Engineer: What surface does this nanobody cover on its target, a YopX family protein from Vagococcus?

The target sequence: MREIKFRGKCILTGDWIYGSLISFDEQCKFIFQGHESASSSTFADLVRNKMVMVEPGSVGQYTGLKDKNGVEIFEGDILCGWIGSHWHSGEDKFEEVVKYDEKTASYNFPAIEVRHGDLRVIGNIFESGEILNDSENPELLETKKSS

The starting nanobody: QVQLVESGGGLVQAGDSLRLSCAASGRTSSITTMAWFRQAPGKEREFVAAIVARTGYTYYADSVRGRFTISKDNAKNTVNLRMNSLKSEDTAIYYCAADTSDGYFIFFGPEDYDYWGQGTQVTVSS

Co-folded model of the target and the binder:
Amino acid sequence: MREIKFRGKCILTGDWIYGSLISFDEQCKFIFQGHESASSSTFADLVRNKMVMVEPGSVGQYTGLKDKNGVEIFEGDILCGWIGSHWHSGEDKFEEVVKYDEKTASYNFPAIEVRHGDLRVIGNIFESGEILNDSENPELLETKKSS
Amino acid sequence: QVQLVESGGGLVQAGDSLRLSCAASGRTSSITTMAWFRQAPGKEREFVAAIVARTGYTYYADSVRGRFTISKDNAKNTVNLRMNSLKSEDTAIYYCAADTSDGYFIFFGPEDYDYWGQGTQVTVSS
């Protein structure tokens, strides 16, 4: 069964928080980080300590897939590699921001190439890390540019 | 340990602008979030706007979003509230507040703020 979870940037620290999305409205969103056992804490303690307010625009859903390095692929990630590639010399380079298309009920990347290790996460649209070429320059986090 | 002093209140006409300032002194490095609250006659103190010290993230109550701007001046340890397009409904005593906890929230309730200024009156005549 696919794991259902979200990420968002904590408004107080800027750190990525992972867990369950709690949305009060478009401007007020939290991520609940989860707990080893809910029975070991009061509801008030769980809310106070495990709910984290996040930047609404940073919220992204887990796709249910990991890249070849075990990195979980989220909406807003930049996914890079090659597609259409049962090995004819004209492989297409792939570099896309991960998005869900409601009209097709699918993500904008082929899951098969992810499972075969042909695609990997190289960054996301919320951090520095301009990617000019996928094979040479994986993780430049000091410079951010999104298209 | 933290002292807050508001200034800039006054009487203005509807549609006018006004700038409030909150000067912080003492152990200001402990401040996680600075916020403005307001209290109109006969009402409870309500959240207006906040700014997170570390990240600069700003948050606004729906009633003021797009009209008010919160900002900070780190050199002077001040937080400012620029209020544009003022309405009679904005008439209130405005309070500066500071949260010094290790929380994960901007708190919208006054009970979660540790330090308060004395308040400054803003009156908007129609």

Analyst: A largely hydrophobic patch, formed by the target's I11, L12 and T13 loop and strand residues F30, M51, V52 and M53, with polar Q27, N49 and E55 alongside. CDR2 mainly covers the loop, and CDR3 the strands. All structures and binding changes here are computed, not measured. Numbering runs sequentially along each chain, without an antibody scheme.

Engineer: Each step modifies the incumbent, the leading binder so far. Should I prioritize R54N+Y59V?

Analyst: No, predicted binding falls. In CDR2, R54 rests against the target's T13, and Y59 against its Q27 and M53. Shorter side chains may not reach these partners, but the variant has no reliable pose to confirm that.

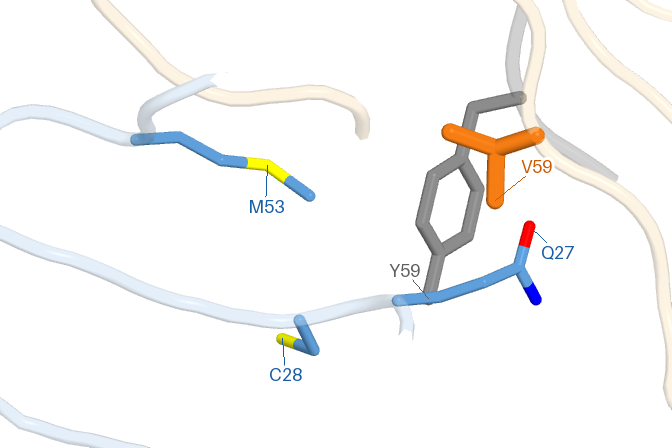
Y59V near target Q27 and M53, with the old side chain gray, the new one orange and target residues blue. These views use one predicted model apiece and draw its polar contacts as dashes; the description keeps to bonds found in a majority of the models.

Engineer: Would T55S+F105Y hurt the binder's grip?

Analyst: Yes, it is predicted to weaken greatly. Binder T55 hydrogen-bonds to the target's I11 backbone and lies along that loop, while F105 meets target F30 and M51. Serine drops a methyl, and tyrosine brings a hydroxyl to a greasy surface. Either could be responsible.

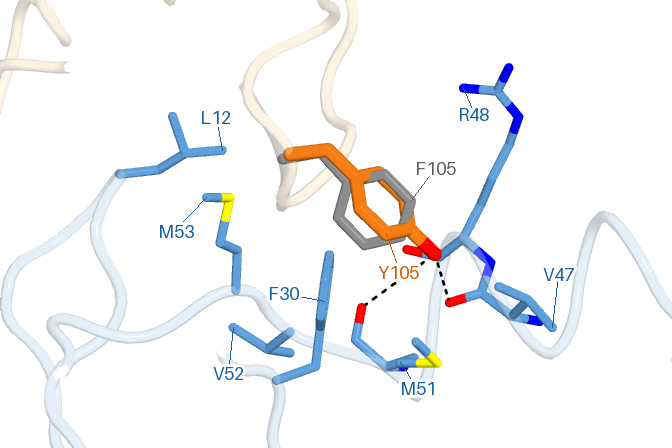
F105Y near target F30, M51 and M53.

Engineer: How would you characterise the impact of Y57I+Y104F on the bound state?

Analyst: The modelled complex is strongly destabilised. Binder Y57 covers target I11 and E55, while Y104 touches target N49 and V52 and forms a backbone-to-backbone hydrogen bond with M53. Phenylalanine could keep that bond, so the missing hydroxyl or the lost ring at 57 may matter.

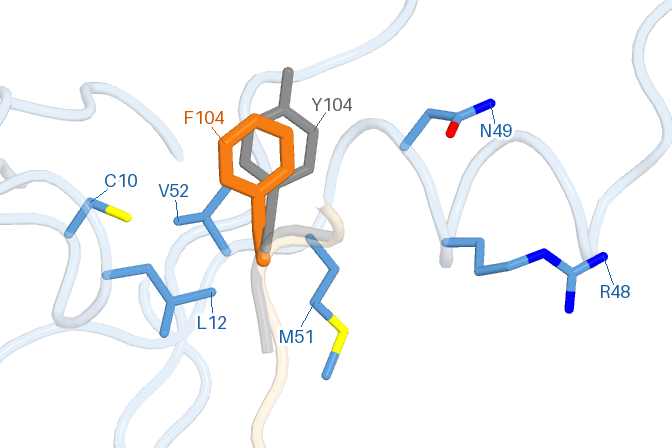
Y104F near target L12, N49 and V52.

Engineer: Does Y104W+F105K weaken or strengthen binding?

Analyst: It weakens predicted binding. Tryptophan contacts target M51 and V52 but lacks the tyrosine's backbone bond to M53. Lysine gives up target F30 and M51 and only grazes L12, plausibly because a charge suits that hydrophobic spot poorly.

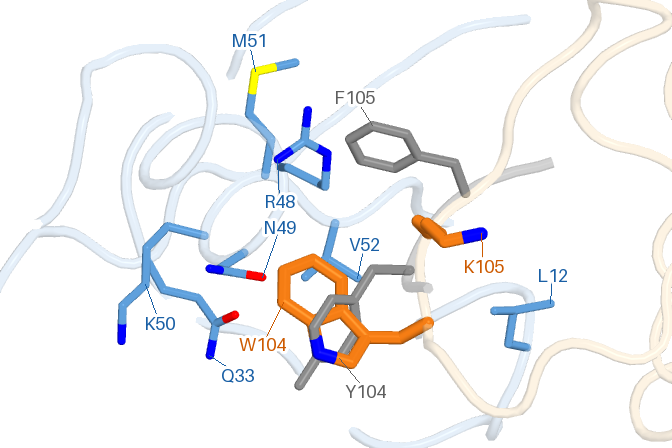
Y104W+F105K near target L12, M51 and V52.

Engineer: With T55W+Y104L, does the binder become less sticky?

Analyst: Yes, far less in the prediction, and its placement is uncertain. Tryptophan may crowd the target loop where threonine sits, and leucine may not replace the ring against target N49 and V52.

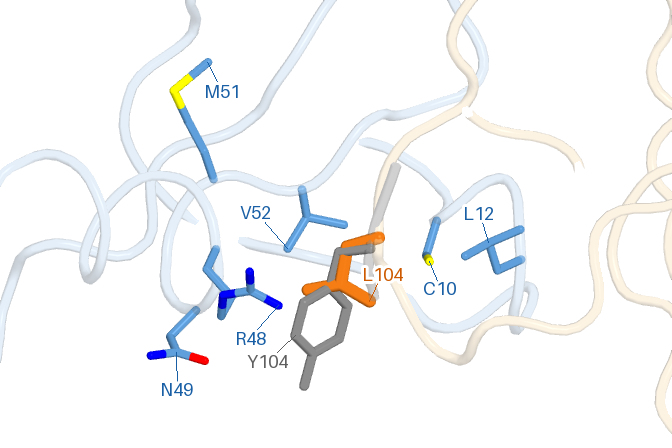
Y104L near target N49, M51 and V52.

Engineer: Quick check on T55I: gain, loss, or wash?

Analyst: A large predicted loss, with no dependable pose. Isoleucine keeps threonine's branching but lacks its hydroxyl, which suggests this incumbent relies on the hydrogen bond to the target's I11 backbone.

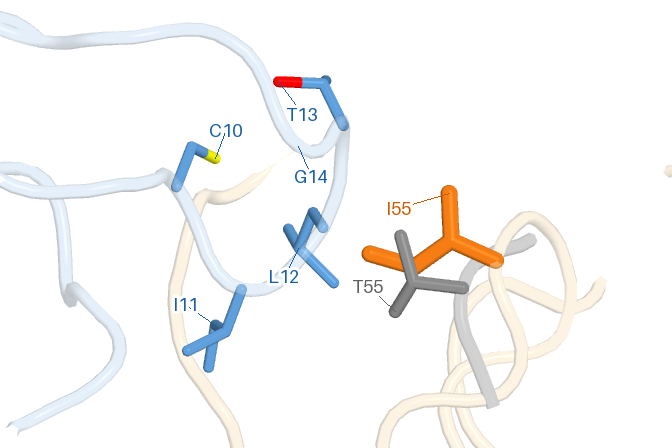
T55I beside target I11, L12 and T13.

Engineer: Is T55A+Y57G one to prioritize?

Analyst: No, expected binding falls steeply. Alanine's side chain cannot hydrogen-bond to target I11, and glycine removes the ring over I11 and E55. Together they probably leave CDR2 little to hold with.

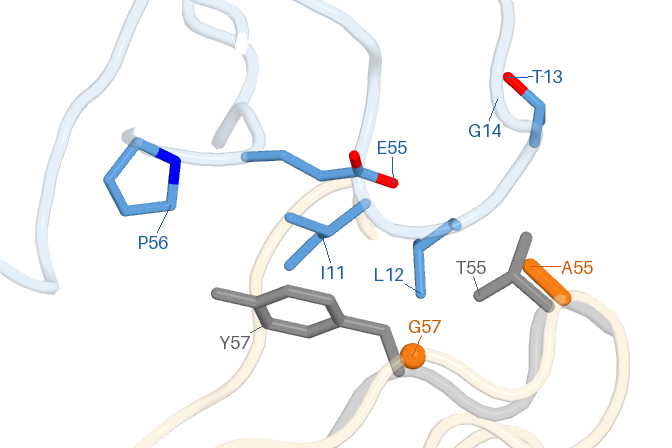
T55A+Y57G near target I11, T13 and E55.

Engineer: Would Y59F+I106P loosen the grip?

Analyst: Yes, severely, as modelled. Phenylalanine removes the hydroxyl from the ring against target Q27 and M53. Proline replaces a side chain touching target I11 and may distort CDR3. The two effects cannot be separated.

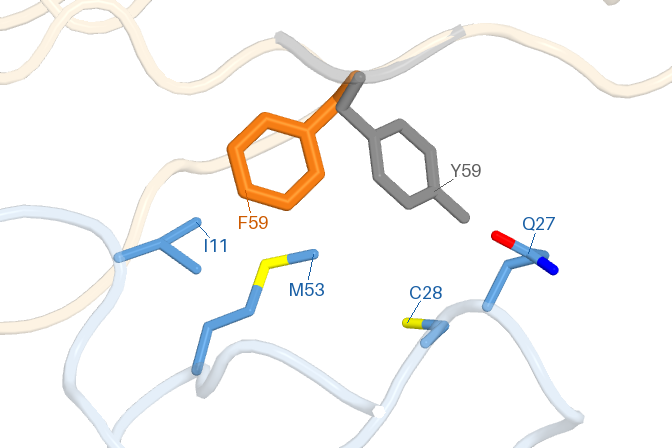
Y59F laid onto the earlier design's pose, near target Q27 and M53.

Engineer: What does Y59D+Y104D do to the bound state?

Analyst: It is predicted to destabilise it greatly. The rings against target M53 and V52 become small carboxylates, which are costly to bury and probably cover those nonpolar residues poorly.

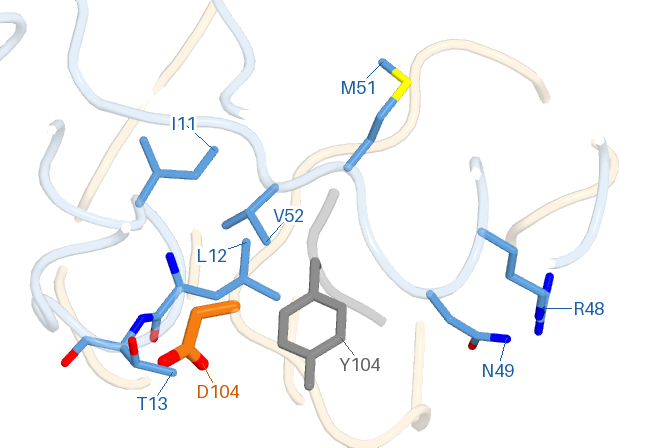
Y104D laid onto the earlier design's pose, near target N49 and V52.

Engineer: Does Y57D alone strengthen or weaken binding?

Analyst: It sharply weakens computed binding. The swap removes the ring from target I11 and puts a negative charge near target E55, so lost packing and repulsion are both plausible.

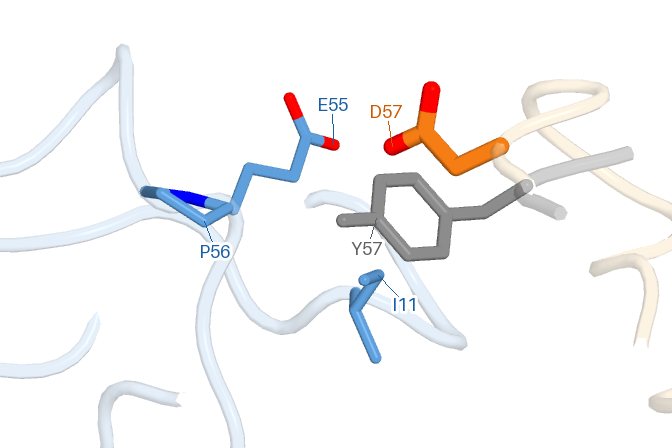
Y57D near target I11, E55 and P56.

Engineer: Does R54K+Y59R make the binder less sticky?

Analyst: Yes, it is predicted to be less sticky, so the starting design remains the incumbent. Lysine preserves the charge beside target T13, while arginine replaces the ring against target Q27 and M53. The latter is the bigger chemical change, but no trustworthy pose settles the cause.

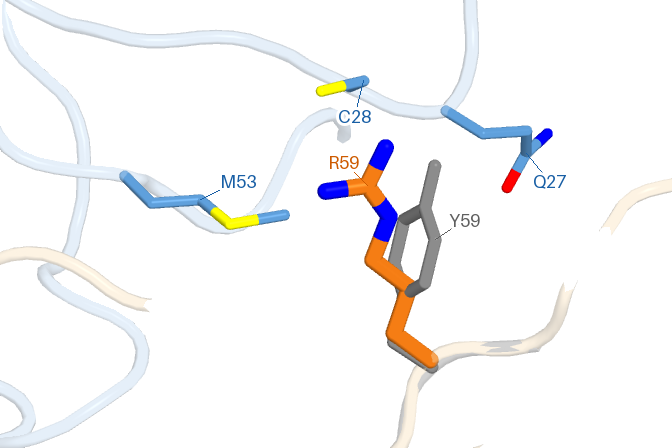
Y59R laid onto the earlier design's pose, near target Q27 and M53.

Engineer: V52T+R54K: gain, loss, or wash?

Analyst: A predicted gain, and both swaps enter the incumbent. Threonine keeps valine's shape and contact with target L12 while adding a hydrogen bond to the I11 backbone. Lysine still touches target T13, and framework R65 gains a hydrogen bond to target Q27. The extra bond to the loop is a likely contributor, though neither swap is isolated.

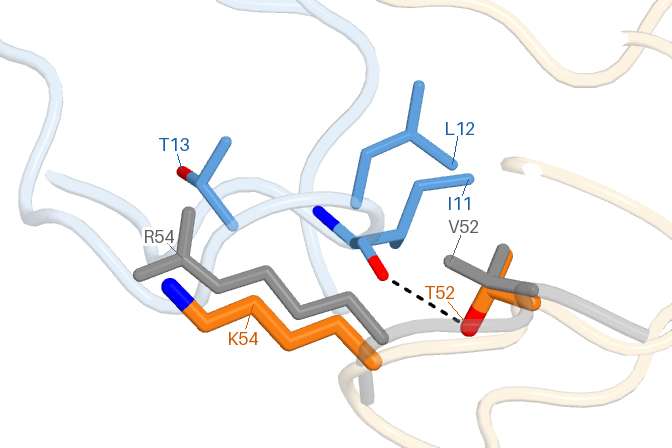
V52T+R54K beside target I11, L12 and T13.

Engineer: Should I prioritize T55D+F105Y on that background?

Analyst: No, predicted binding drops a long way. Aspartate puts a charge where threonine bonds to the target's I11 backbone, and tyrosine adds a hydroxyl to the ring now against target F30, R48 and M51. Either may fit poorly.

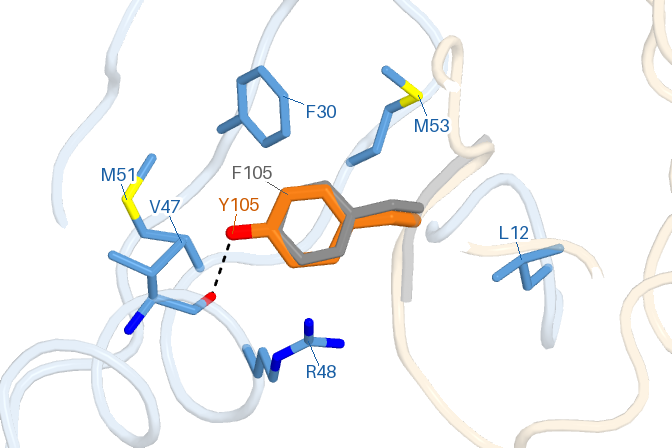
F105Y near target F30, R48 and M51.

Engineer: Would T55I hurt this incumbent's grip?

Analyst: No, predicted binding holds about steady, and the swap is not kept. Isoleucine loses the hydrogen bond but lies along target I11 through G14. Binder T52 now has its own bond to that backbone, which may explain why a previously costly swap is tolerated.

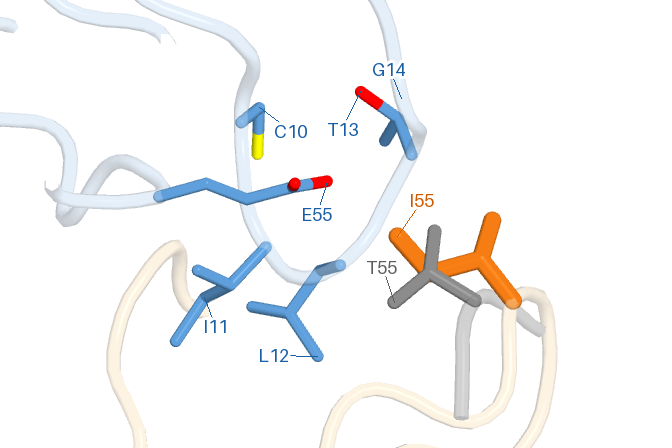
T55I beside target I11, L12, T13 and G14.

Engineer: How does T52P+Y57D affect the bound state?

Analyst: It is heavily destabilised in the prediction. Proline removes the hydroxyl at the target's I11 backbone, and aspartate removes the ring over target I11, E55 and P56. Y57D is already damaging alone in the starting design, so proline's share is unclear.

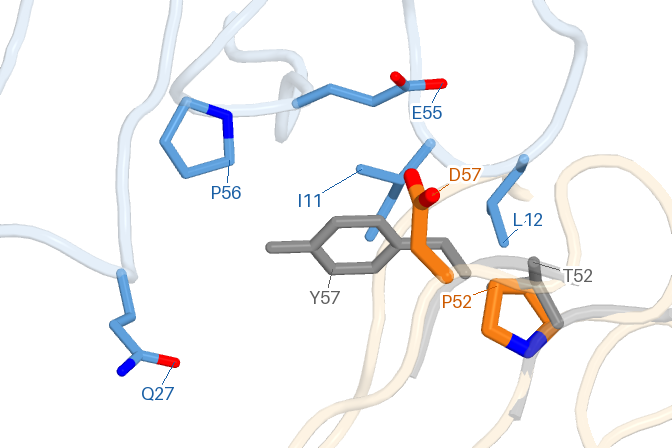
T52P+Y57D laid onto the earlier design's pose, near target I11, L12 and E55.

Engineer: Does T32V+F105M weaken or strengthen binding?

Analyst: It strengthens predicted binding, and both swaps carry forward. In CDR1, valine settles against target L12, which threonine only brushes. Methionine keeps target F30 and trades R48 and M51 for M53. Binder Y104 shifts from target V52 to R48, and Y57 leaves target P56. A better hydrophobic fit at either swapped position could explain the gain.

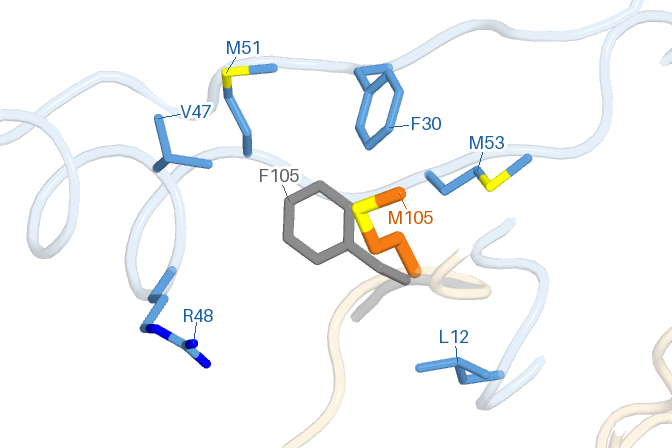
F105M near target F30, M51 and M53.

Engineer: With G103Y, does the binder become less sticky?

Analyst: No, it is predicted to be stickier and becomes the incumbent. Glycine scarcely reaches target L12, whereas tyrosine lies against the target's helical V47 and R48 and hydrogen-bonds to R48. Binder D102 gains a salt bridge to that arginine, and Y104 exchanges it for target L12. One swap appears both to add contact and to organise its neighbours.

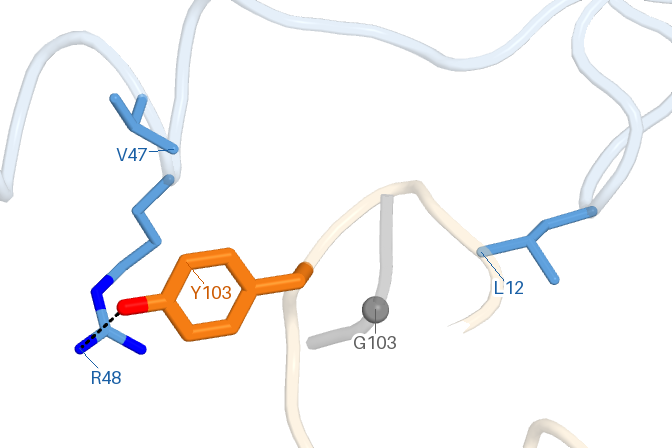
G103Y near target L12, V47 and R48.

Engineer: Which design comes out best overall?

Analyst: T32V+V52T+R54K+G103Y+F105M, predicted to bind far better than the start, with a confidently modelled interface.

Its sequence: QVQLVESGGGLVQAGDSLRLSCAASGRTSSIVTMAWFRQAPGKEREFVAAITAKTGYTYYADSVRGRFTISKDNAKNTVNLRMNSLKSEDTAIYYCAADTSDYYMIFFGPEDYDYWGQGTQVTVSS

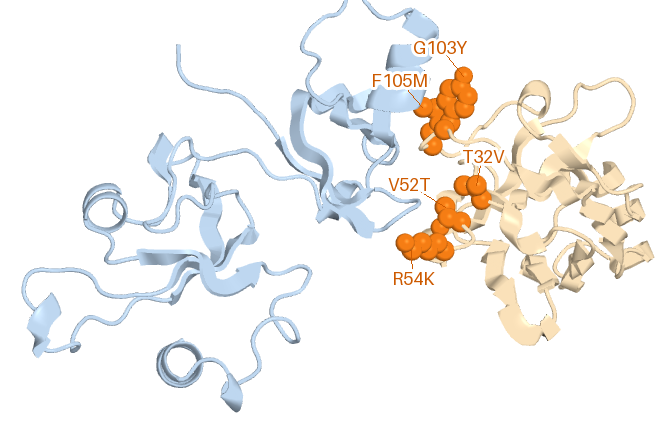
The final complex, with the target pale blue, the binder pale orange and side chains that differ from the start as orange spheres.

Engineer: What does this target want from a binder?

Analyst: The predictions favor hydrophobic cover with a few well-placed polar groups. On the target loop, that means binder threonines at 52 and 55 bonding to the I11 backbone, V32 against L12, and Y57 and I106 against I11. On the strands, they favor flexible, nonpolar M105 against target F30, M51 and M53, with Y59 and Y104 retained, though these three positions only change in pairs. On the helix, they favor binder Y103 and acidic D102 engaging target R48.

They disfavor aspartate at 57 and leaving both 52 and 55 without a hydroxyl. With less certainty, because the swaps are paired, they also argue against charges at 55, 59, 104 or 105, tyrosine at 105, and proline at 52 or 106.